# Designing a minibinder against a Pseudomonas DUF3240 family protein

The target was a DUF3240 family protein from Pseudomonas.

Target sequence: MPNLRITLLLPLSLEEKVSDYFLCDPSIGVFTSRVVSVHGLSNSMLNSAEQVMGSAKETEIVVVVDEERFELWISEFERLFTSSGIRYWSTPIYRSGVLV

Starting binder sequence: SREEREKRARKNLLLRRLRGYGEKARERFREAKAAGALSEADEQAILEILKDDVKFVYDLLHKFDLIPEAEHRREIDEVNSLRSPDEVFDYLLS

Computed backbone of the complex, before any changes:
């Protein structure tokens, strides 16, 4: 039963690769993605237009996983996307289900 | 089996997504080229980006046992042999 919500925040250029990774992995069920405005990034993370606007557009992905499965794949995920600027955090899920 | 059907479906999904990537990349490339916006160096950089993006998909397919090692090696070797963006588009879109 999935018990963790993982939220990733990634450059737009990586959205397709990360989505492809999740689409290949049978332990990953449903995930969502959307384009968001990100504030608080350092100027070294911003292009010239973004520096003028003070924000960047990135992709937010939310995926729900089992904690045990997450621990197995996170090191591989980090290796595959090393130095990518992807931020992630996890939150526990008290309860989940599917209405059928 | 159910597992084999699911793997085939994942493989097919990823290959459809890769074809869509190729169609969009070709459209953008043709537009930029028609506008006179691409130097020879730009085209070489685009070629390397396209090859890397295609290989990433085949590496994923292999990592998750969606294609056998022989197919992975064959496709990586073919992609490495491509010499222009148009050759990559032909490879993807045949």
């Amino acid at each position: 039963m999935p018990n963790l919500r993982i939220t990733l925040l990634l450059p737009l250029s990586l959205e397709e690769k990360v989505s492809d990774y999740f689409l290949c992995d049978p332990s990953i069920g449903v995930f969502t993605s959307r384009v968001v405005s990100v504030h608080g990034l350092s100027n070294s993370m911003l292009n010239s237009a973004e520096q003028v606007m003070g924000s960047a557009k990135e992709t937010e992905i939310v995926v729900v996983v089992d904690e045990e499965r997450f621990e197995l794949w996170i090191s591989e995920f980090e290796r595959l996307f090393t130095s990518s600027g992807i931020r992630y955090w996890s939150t526990p899920i008290y309860r989940s289900g599917v209405l059928v | 089996s159910r597992e084999e059907r699911e793997k085939r479906a994942r493989k097919n999904l990823l290959l459809r997504r890769l074809r869509g990537y190729g169609e969009k990349a070709r459209e953008r490339f043709r537009e930029a080229k028609a506008a006179g916006a691409l130097s020879e160096a730009d085209e070489q950089a685009i070629l390397e980006i396209l090859k890397d993006d295609v290989k990433f998909v085949y590496d994923l397919l292999h990592k998750f046992d969606l294609i056998p090692e022989a197919e992975h090696r064959r496709e990586i070797d073919e992609v490495n042999s491509l010499r222009s963006p148009d050759e990559v588009f032909d490879y993807l879109l045949s």

All structures and binding outcomes here were computed rather than measured.

## Binder position 56

In round 1, predicted binding worsened with F56M. The binder's F56, on helix 2, had rested against target K17, L80 and F81. Methionine kept K17 and F81 but lost L80, and binder L60 slipped off target C24. A new salt bridge from binder K24 to target E16 did not compensate, suggesting that a flexible chain filled this site less well than a ring.

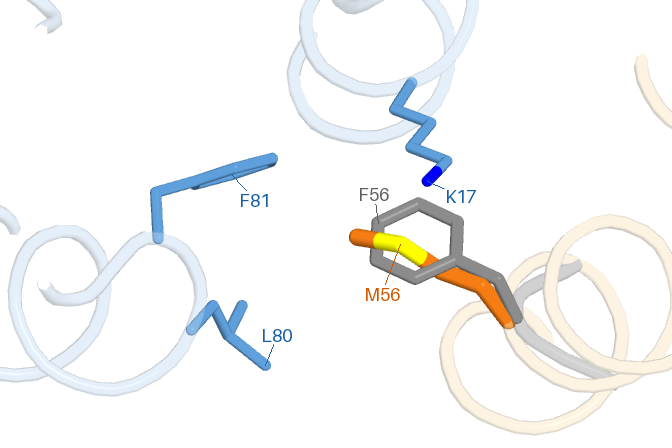
F56M beside target K17, L80 and F81, with the old side chain gray, the new one orange and target residues blue. Dashes in these pictures mark polar contacts in a single prediction; only those that persist from model to model count as bonds in the text.

In round 2, F56W was predicted to be roughly neutral for binding. Tryptophan also lost target L80 and kept K17 and F81, but its ring NH added a hydrogen bond to the K17 backbone. Binder L66 left target C24. Gains and losses apparently balanced, and the starting design remained the incumbent, the best so far.

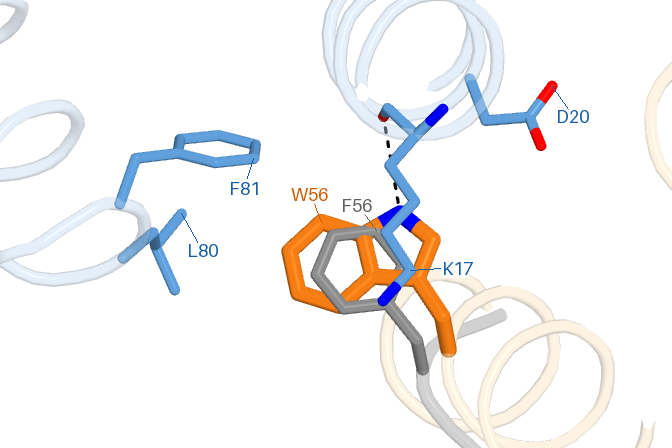
F56W with target K17, D20, L80 and F81.

## The helices around target D20, L23 and C24

With L14F+R17Y+F56V+F64H in round 3, the complex was expected to form far less readily. No reliable binding arrangement emerged. The swaps removed binder R17's salt bridge to target D20, shrank position 56 and put a more polar ring where binder F64 had covered target Y21, C24 and D25. No single swap could be blamed.

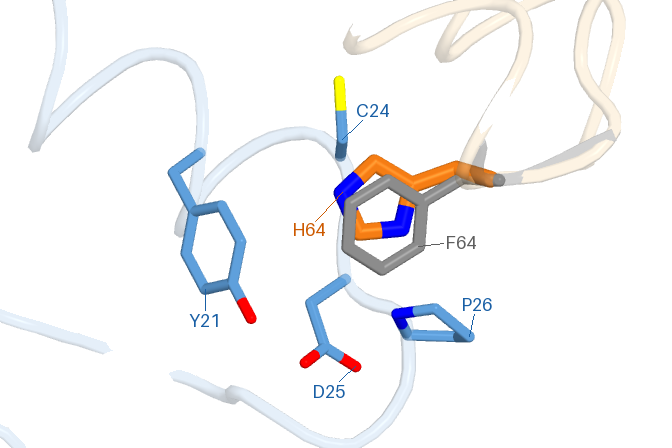
F64H, overlaid on the earlier design's pose, with target Y21, C24, D25 and P26.

Round 4's L13E+L14R+R17A+L66I made predicted binding much worse, again leaving the binder's placement uncertain. Binder L13, L14 and R17, on helix 1, had all touched target L23. Charging both leucines and truncating the arginine plausibly spoiled that nonpolar cover, besides removing the salt bridge to target D20.

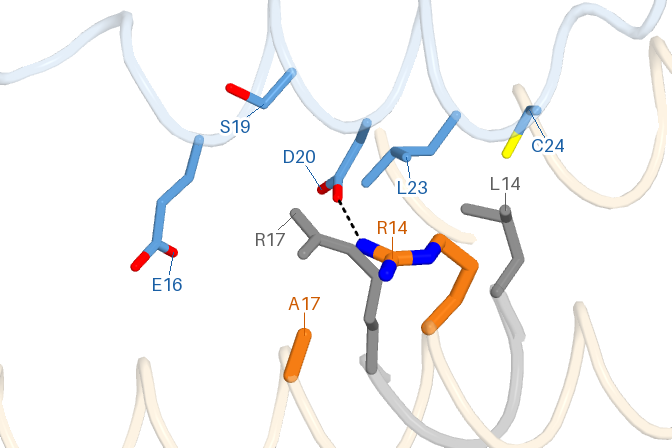
L14R and R17A with target E16, S19, D20, L23 and C24.

In round 5, R10E was computed to be unfavorable for binding. The binder's arginine had lain against target C24 and P26, whereas glutamate only hydrogen-bonded to the C24 backbone. Binder L14, F56 and L66 lost target L23, L80 and C24 respectively, although binder Y21 and K24 gained contacts around target E16. An acid may have been a poor match for this acidic face.

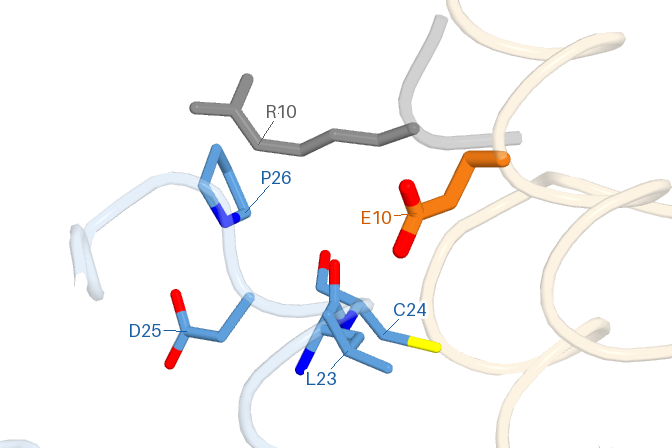
R10E with target L23, C24, D25 and P26.

With L14Y in round 6, the modelled complex formed far less readily and had no dependable geometry. Binder L14 had fitted against target D20, L23 and C24. This swap alone was enough to unsettle the interface, probably because a broad, rigid ring did not fit the space.

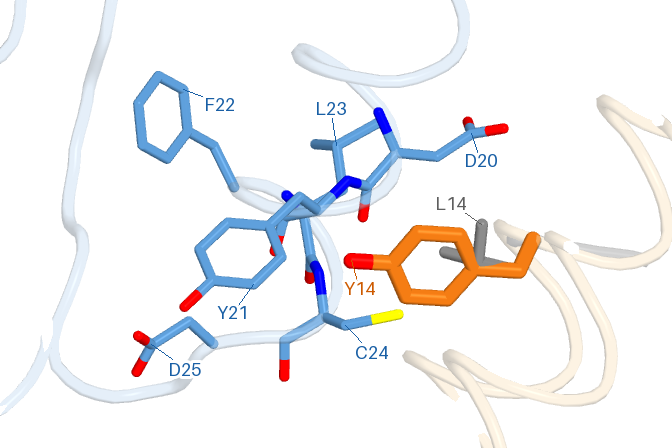
L14Y, overlaid on the earlier design's pose, with target D20, Y21, F22, L23, C24 and D25.

Predicted binding fell sharply with L13F+L14I+R17Q+F56N in round 7, and the binder found no convincing position. Glutamine could not replace the charge pairing with target D20, and asparagine offered little nonpolar surface to target L80 and F81. Both leucines facing target L23 also changed shape, so the cause remained unresolved.

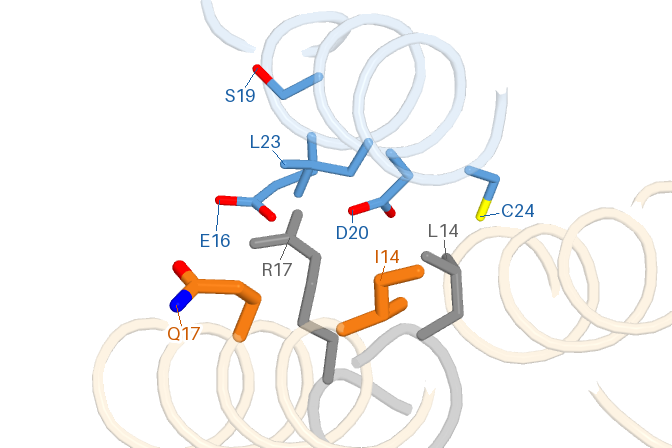
L14I and R17Q with target E16, S19, D20, L23 and C24.

Round 8's Y21L+D53N+F64L+L66F was predicted to be strongly unfavorable, with no trustworthy model of the complex. Binder Y21 had only grazed target E16, but binder D53 had formed a salt bridge with target K17. Neutralizing that acid, or rearranging the bulk that binder F64 and loop residue L66 placed over target C24, could have contributed.

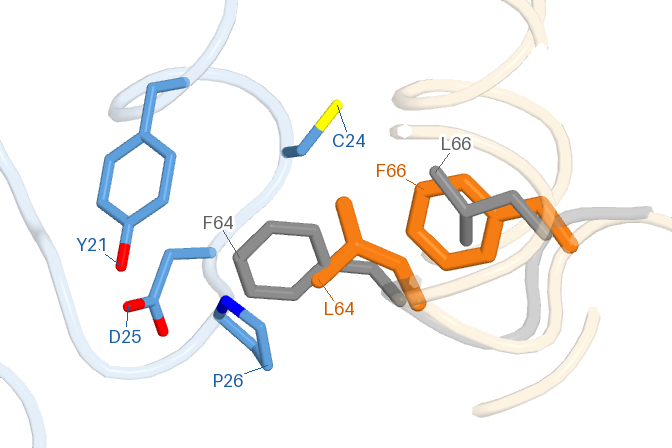
F64L and L66F, overlaid on the earlier design's pose, with target Y21, C24, D25 and P26.

## Helix 2 against target K17, Y21 and F81

With F56Q in round 9, the complex was expected to form much less readily. Glutamine touched only target K17, giving up L80 and F81, and binder L60 lost target C24. The order so far, aromatic rings ahead of methionine and methionine ahead of glutamine, suggested a need for broad hydrophobic surface.

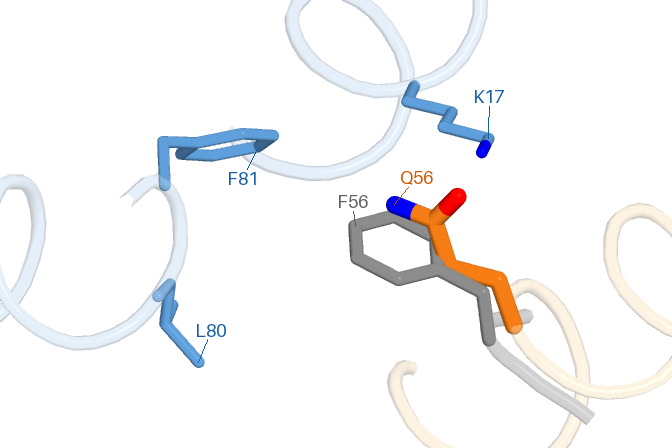
F56Q with target K17, L80 and F81.

In round 10, computed binding worsened greatly with R17N+F56W+L60M+K63W, and no clear docking arrangement remained. F56W alone had been tolerated, which pointed to the other swaps or their combination. These removed the salt bridges from binder R17 and K63 to target D20 and E76, and replaced the leucine lying against target D20, Y21 and C24.

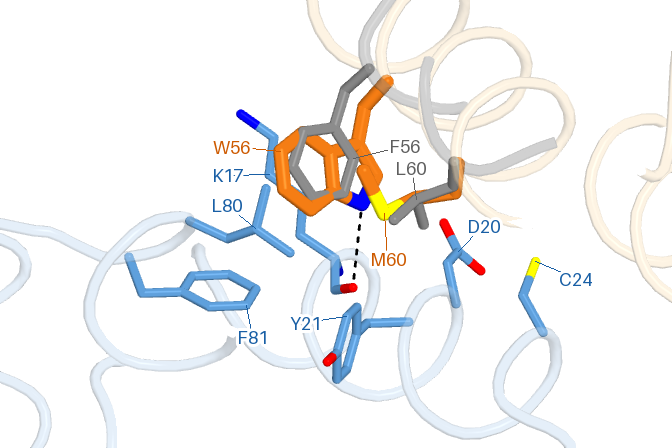
F56W and L60M with target K17, D20, Y21, C24, L80 and F81.

## The region around target E16 and D20

In round 11, Y21R was predicted to be favorable for binding, and it became the incumbent. Where the binder's tyrosine on helix 1 had only brushed target E16, arginine lay against it and formed salt bridges with both E16 and D20. This charge pairing apparently outweighed the loss of binder D53's bridge to target K17, F56's contact with target L80 and L66's packing on target C24.

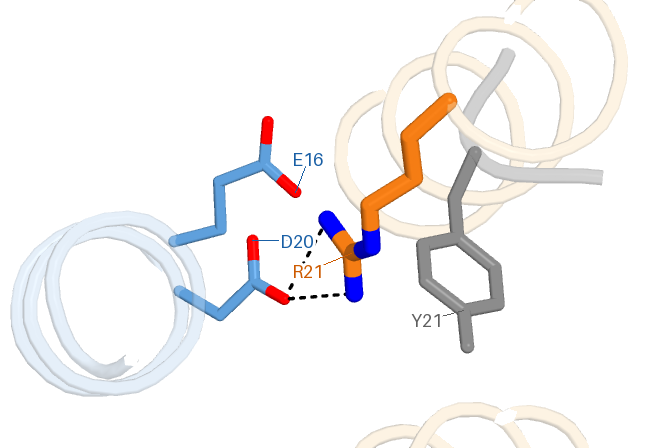
Y21R with target E16 and D20.

With F56W added in round 12, the modelled complex formed more readily, and this swap was carried forward too. Tryptophan kept target K17 and F81, hydrogen-bonded to the K17 backbone and reached D20, although binder D53 now sat near that same acid. The swap had been neutral in round 2, so its value depended on binder R21. One possible reason was that the target L80 contact had already gone, leaving tryptophan less to forfeit.

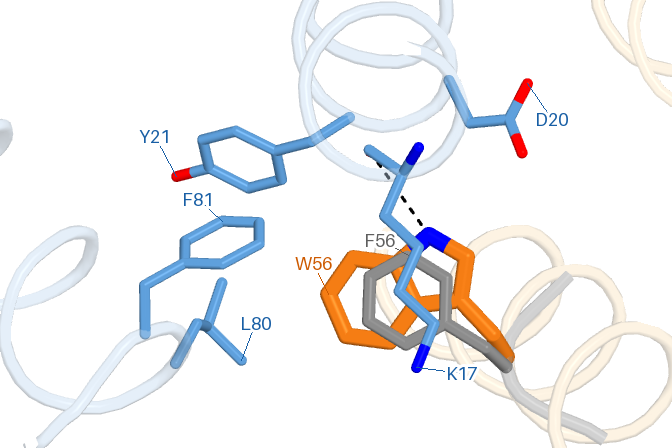
F56W with target K17, D20, Y21, L80 and F81.

## The surface around target Y21, L23 and C24

Predicted binding worsened sharply with L60F in round 13. Like the leucine, phenylalanine touched target D20 and Y21, but it exchanged C24 for L80. Binder W56 lost its backbone hydrogen bond and its contact with target D20, and binder R10 came off target C24. The larger ring seemed to disturb the fit of its neighbors.

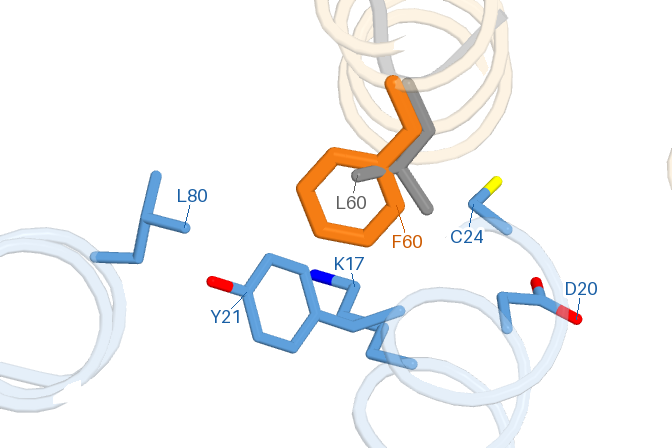
L60F with target K17, D20, Y21, C24 and L80.

Round 14's R10N+L13M+L60F+F64Q was computed to be highly unfavorable, and the binder's placement was unreliable. L60F had already been costly alone. Polar amides at binder positions 10 and 64 may have added to the loss by withdrawing cover from target C24 and P26.

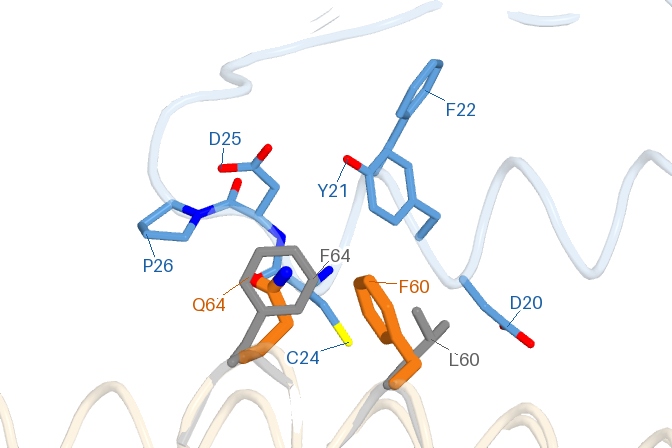
L60F and F64Q, overlaid on the earlier design's pose, with target D20, Y21, F22, C24, D25 and P26.

With L14M in round 15, the complex was expected to form about as readily, and the incumbent stayed. Methionine preserved the contacts with target D20, L23 and C24, presumably bending into a space that tyrosine could not fit. Binder R10 gained a hydrogen bond to the target L23 backbone, while binder R17 lost a salt bridge it had by then formed with target E16.

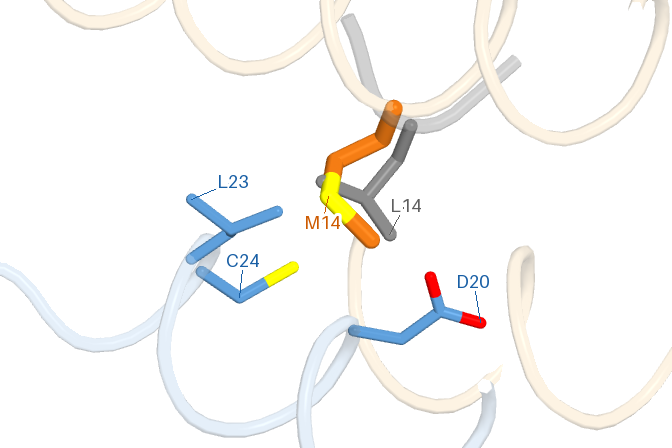
L14M with target D20, L23 and C24.

In round 16, predicted binding dropped steeply with L13F+R17F+R21Y+L66F, and no credible pose was found. Aromatic rings replaced both binder arginines paired with target E16 and D20. Losing those charges was a likely contributor, though the added bulk at binder positions 13 and 66 could also have mattered.

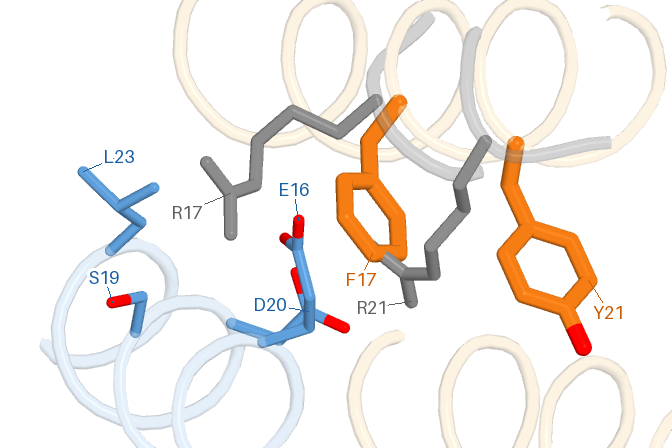
R17F and R21Y, overlaid on the earlier design's pose, with target E16, S19, D20 and L23.

Round 17's R10K+L14M+R28E+L66T was predicted to be favorable and became the incumbent. Binder K10 gave up target P26 but kept C24 and hydrogen-bonded to its backbone, while M14 held the leucine's contacts. Binder position 28 made no lasting target contact before or after, and T66 dropped a marginal one with C24. Binder L13 lost target L23, and binder R17 lost its bridge to target E16.

The contacts did not clearly explain the gain. L14M alone had been neutral, and binder E10 had also hydrogen-bonded to the C24 backbone in an unfavorable round.

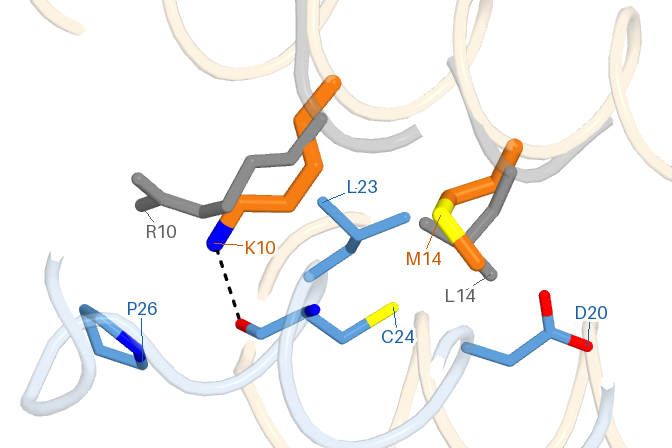
L14M and R10K with target D20, L23, C24 and P26.

## Helix 3 and the edge of the interface

With E78K in round 18, the modelled complex formed about as readily, and the swap was not kept. Neither side chain at this position on the binder's helix 3 made sustained contact with the target, which probably explained why reversing the charge mattered so little.

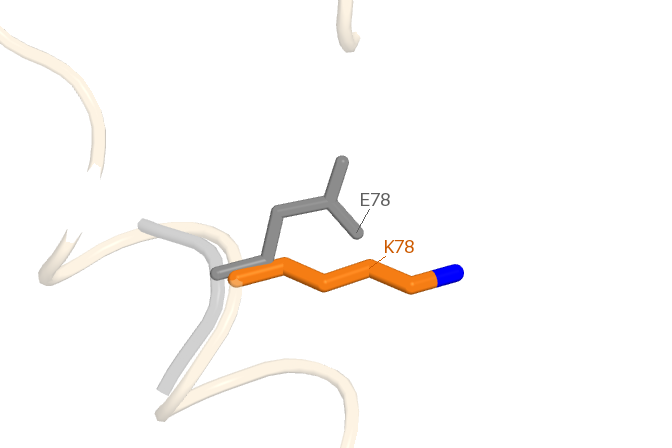
E78K, with no target residue near enough to be drawn.

In round 19, predicted binding held about level with V57I. The valine on the binder's helix 2 had only skimmed target D20. Isoleucine settled against it, and binder D53 was no longer close to that acid. Neither change brought a clear benefit, so the incumbent stayed.

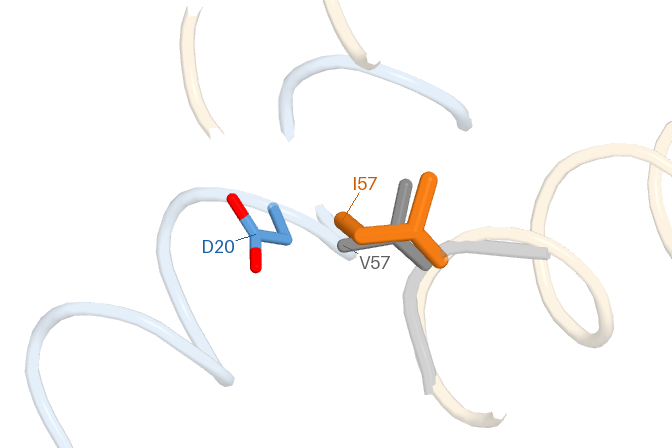
V57I with target D20.

## The resulting design

The best design was that of round 17, carrying R10K+L14M+Y21R+R28E+F56W+L66T. Its predicted binding was far better than that of the starting design, and its interface was modelled with confidence.

Final binder sequence: SREEREKRAKKNLMLRRLRGRGEKAREEFREAKAAGALSEADEQAILEILKDDVKWVYDLLHKFDTIPEAEHRREIDEVNSLRSPDEVFDYLLS

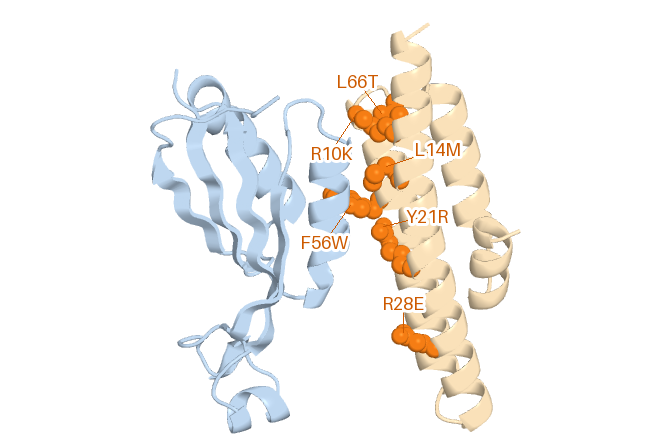
The whole final complex, with the target pale blue, the binder pale orange and side chains that differ from the start as orange spheres.

## What the target wants

The predictions favored positive charge facing the target's acids. Binder R21 paired with target E16 and D20, and its benefit was seen in isolation. Binder R17 paired with target D20 and K63 with target E76, though both were only replaced alongside other swaps. Like charges remained close in the final model, with binder D53 near target E16 and D20, and binder K63 near target R79.

They also favored closely fitted hydrophobic side chains. Binder position 56 suited an aromatic ring against target K17 and F81, preferably tryptophan once R21 was present. Position 14 suited leucine or methionine against target D20, L23 and C24, and position 60 suited leucine against target D20, Y21 and C24. Binder F64 covered target Y21 through P26 at Y21, C24, D25 and P26 but was never tested alone. At position 10, lysine or arginine sat well beside target C24.

The swaps to avoid, according to the predictions, were tyrosine at binder position 14, phenylalanine at 60, glutamate at 10, and methionine or especially glutamine at 56. Every combination that replaced binder R17 also fared far worse, so keeping that arginine was the cautious choice.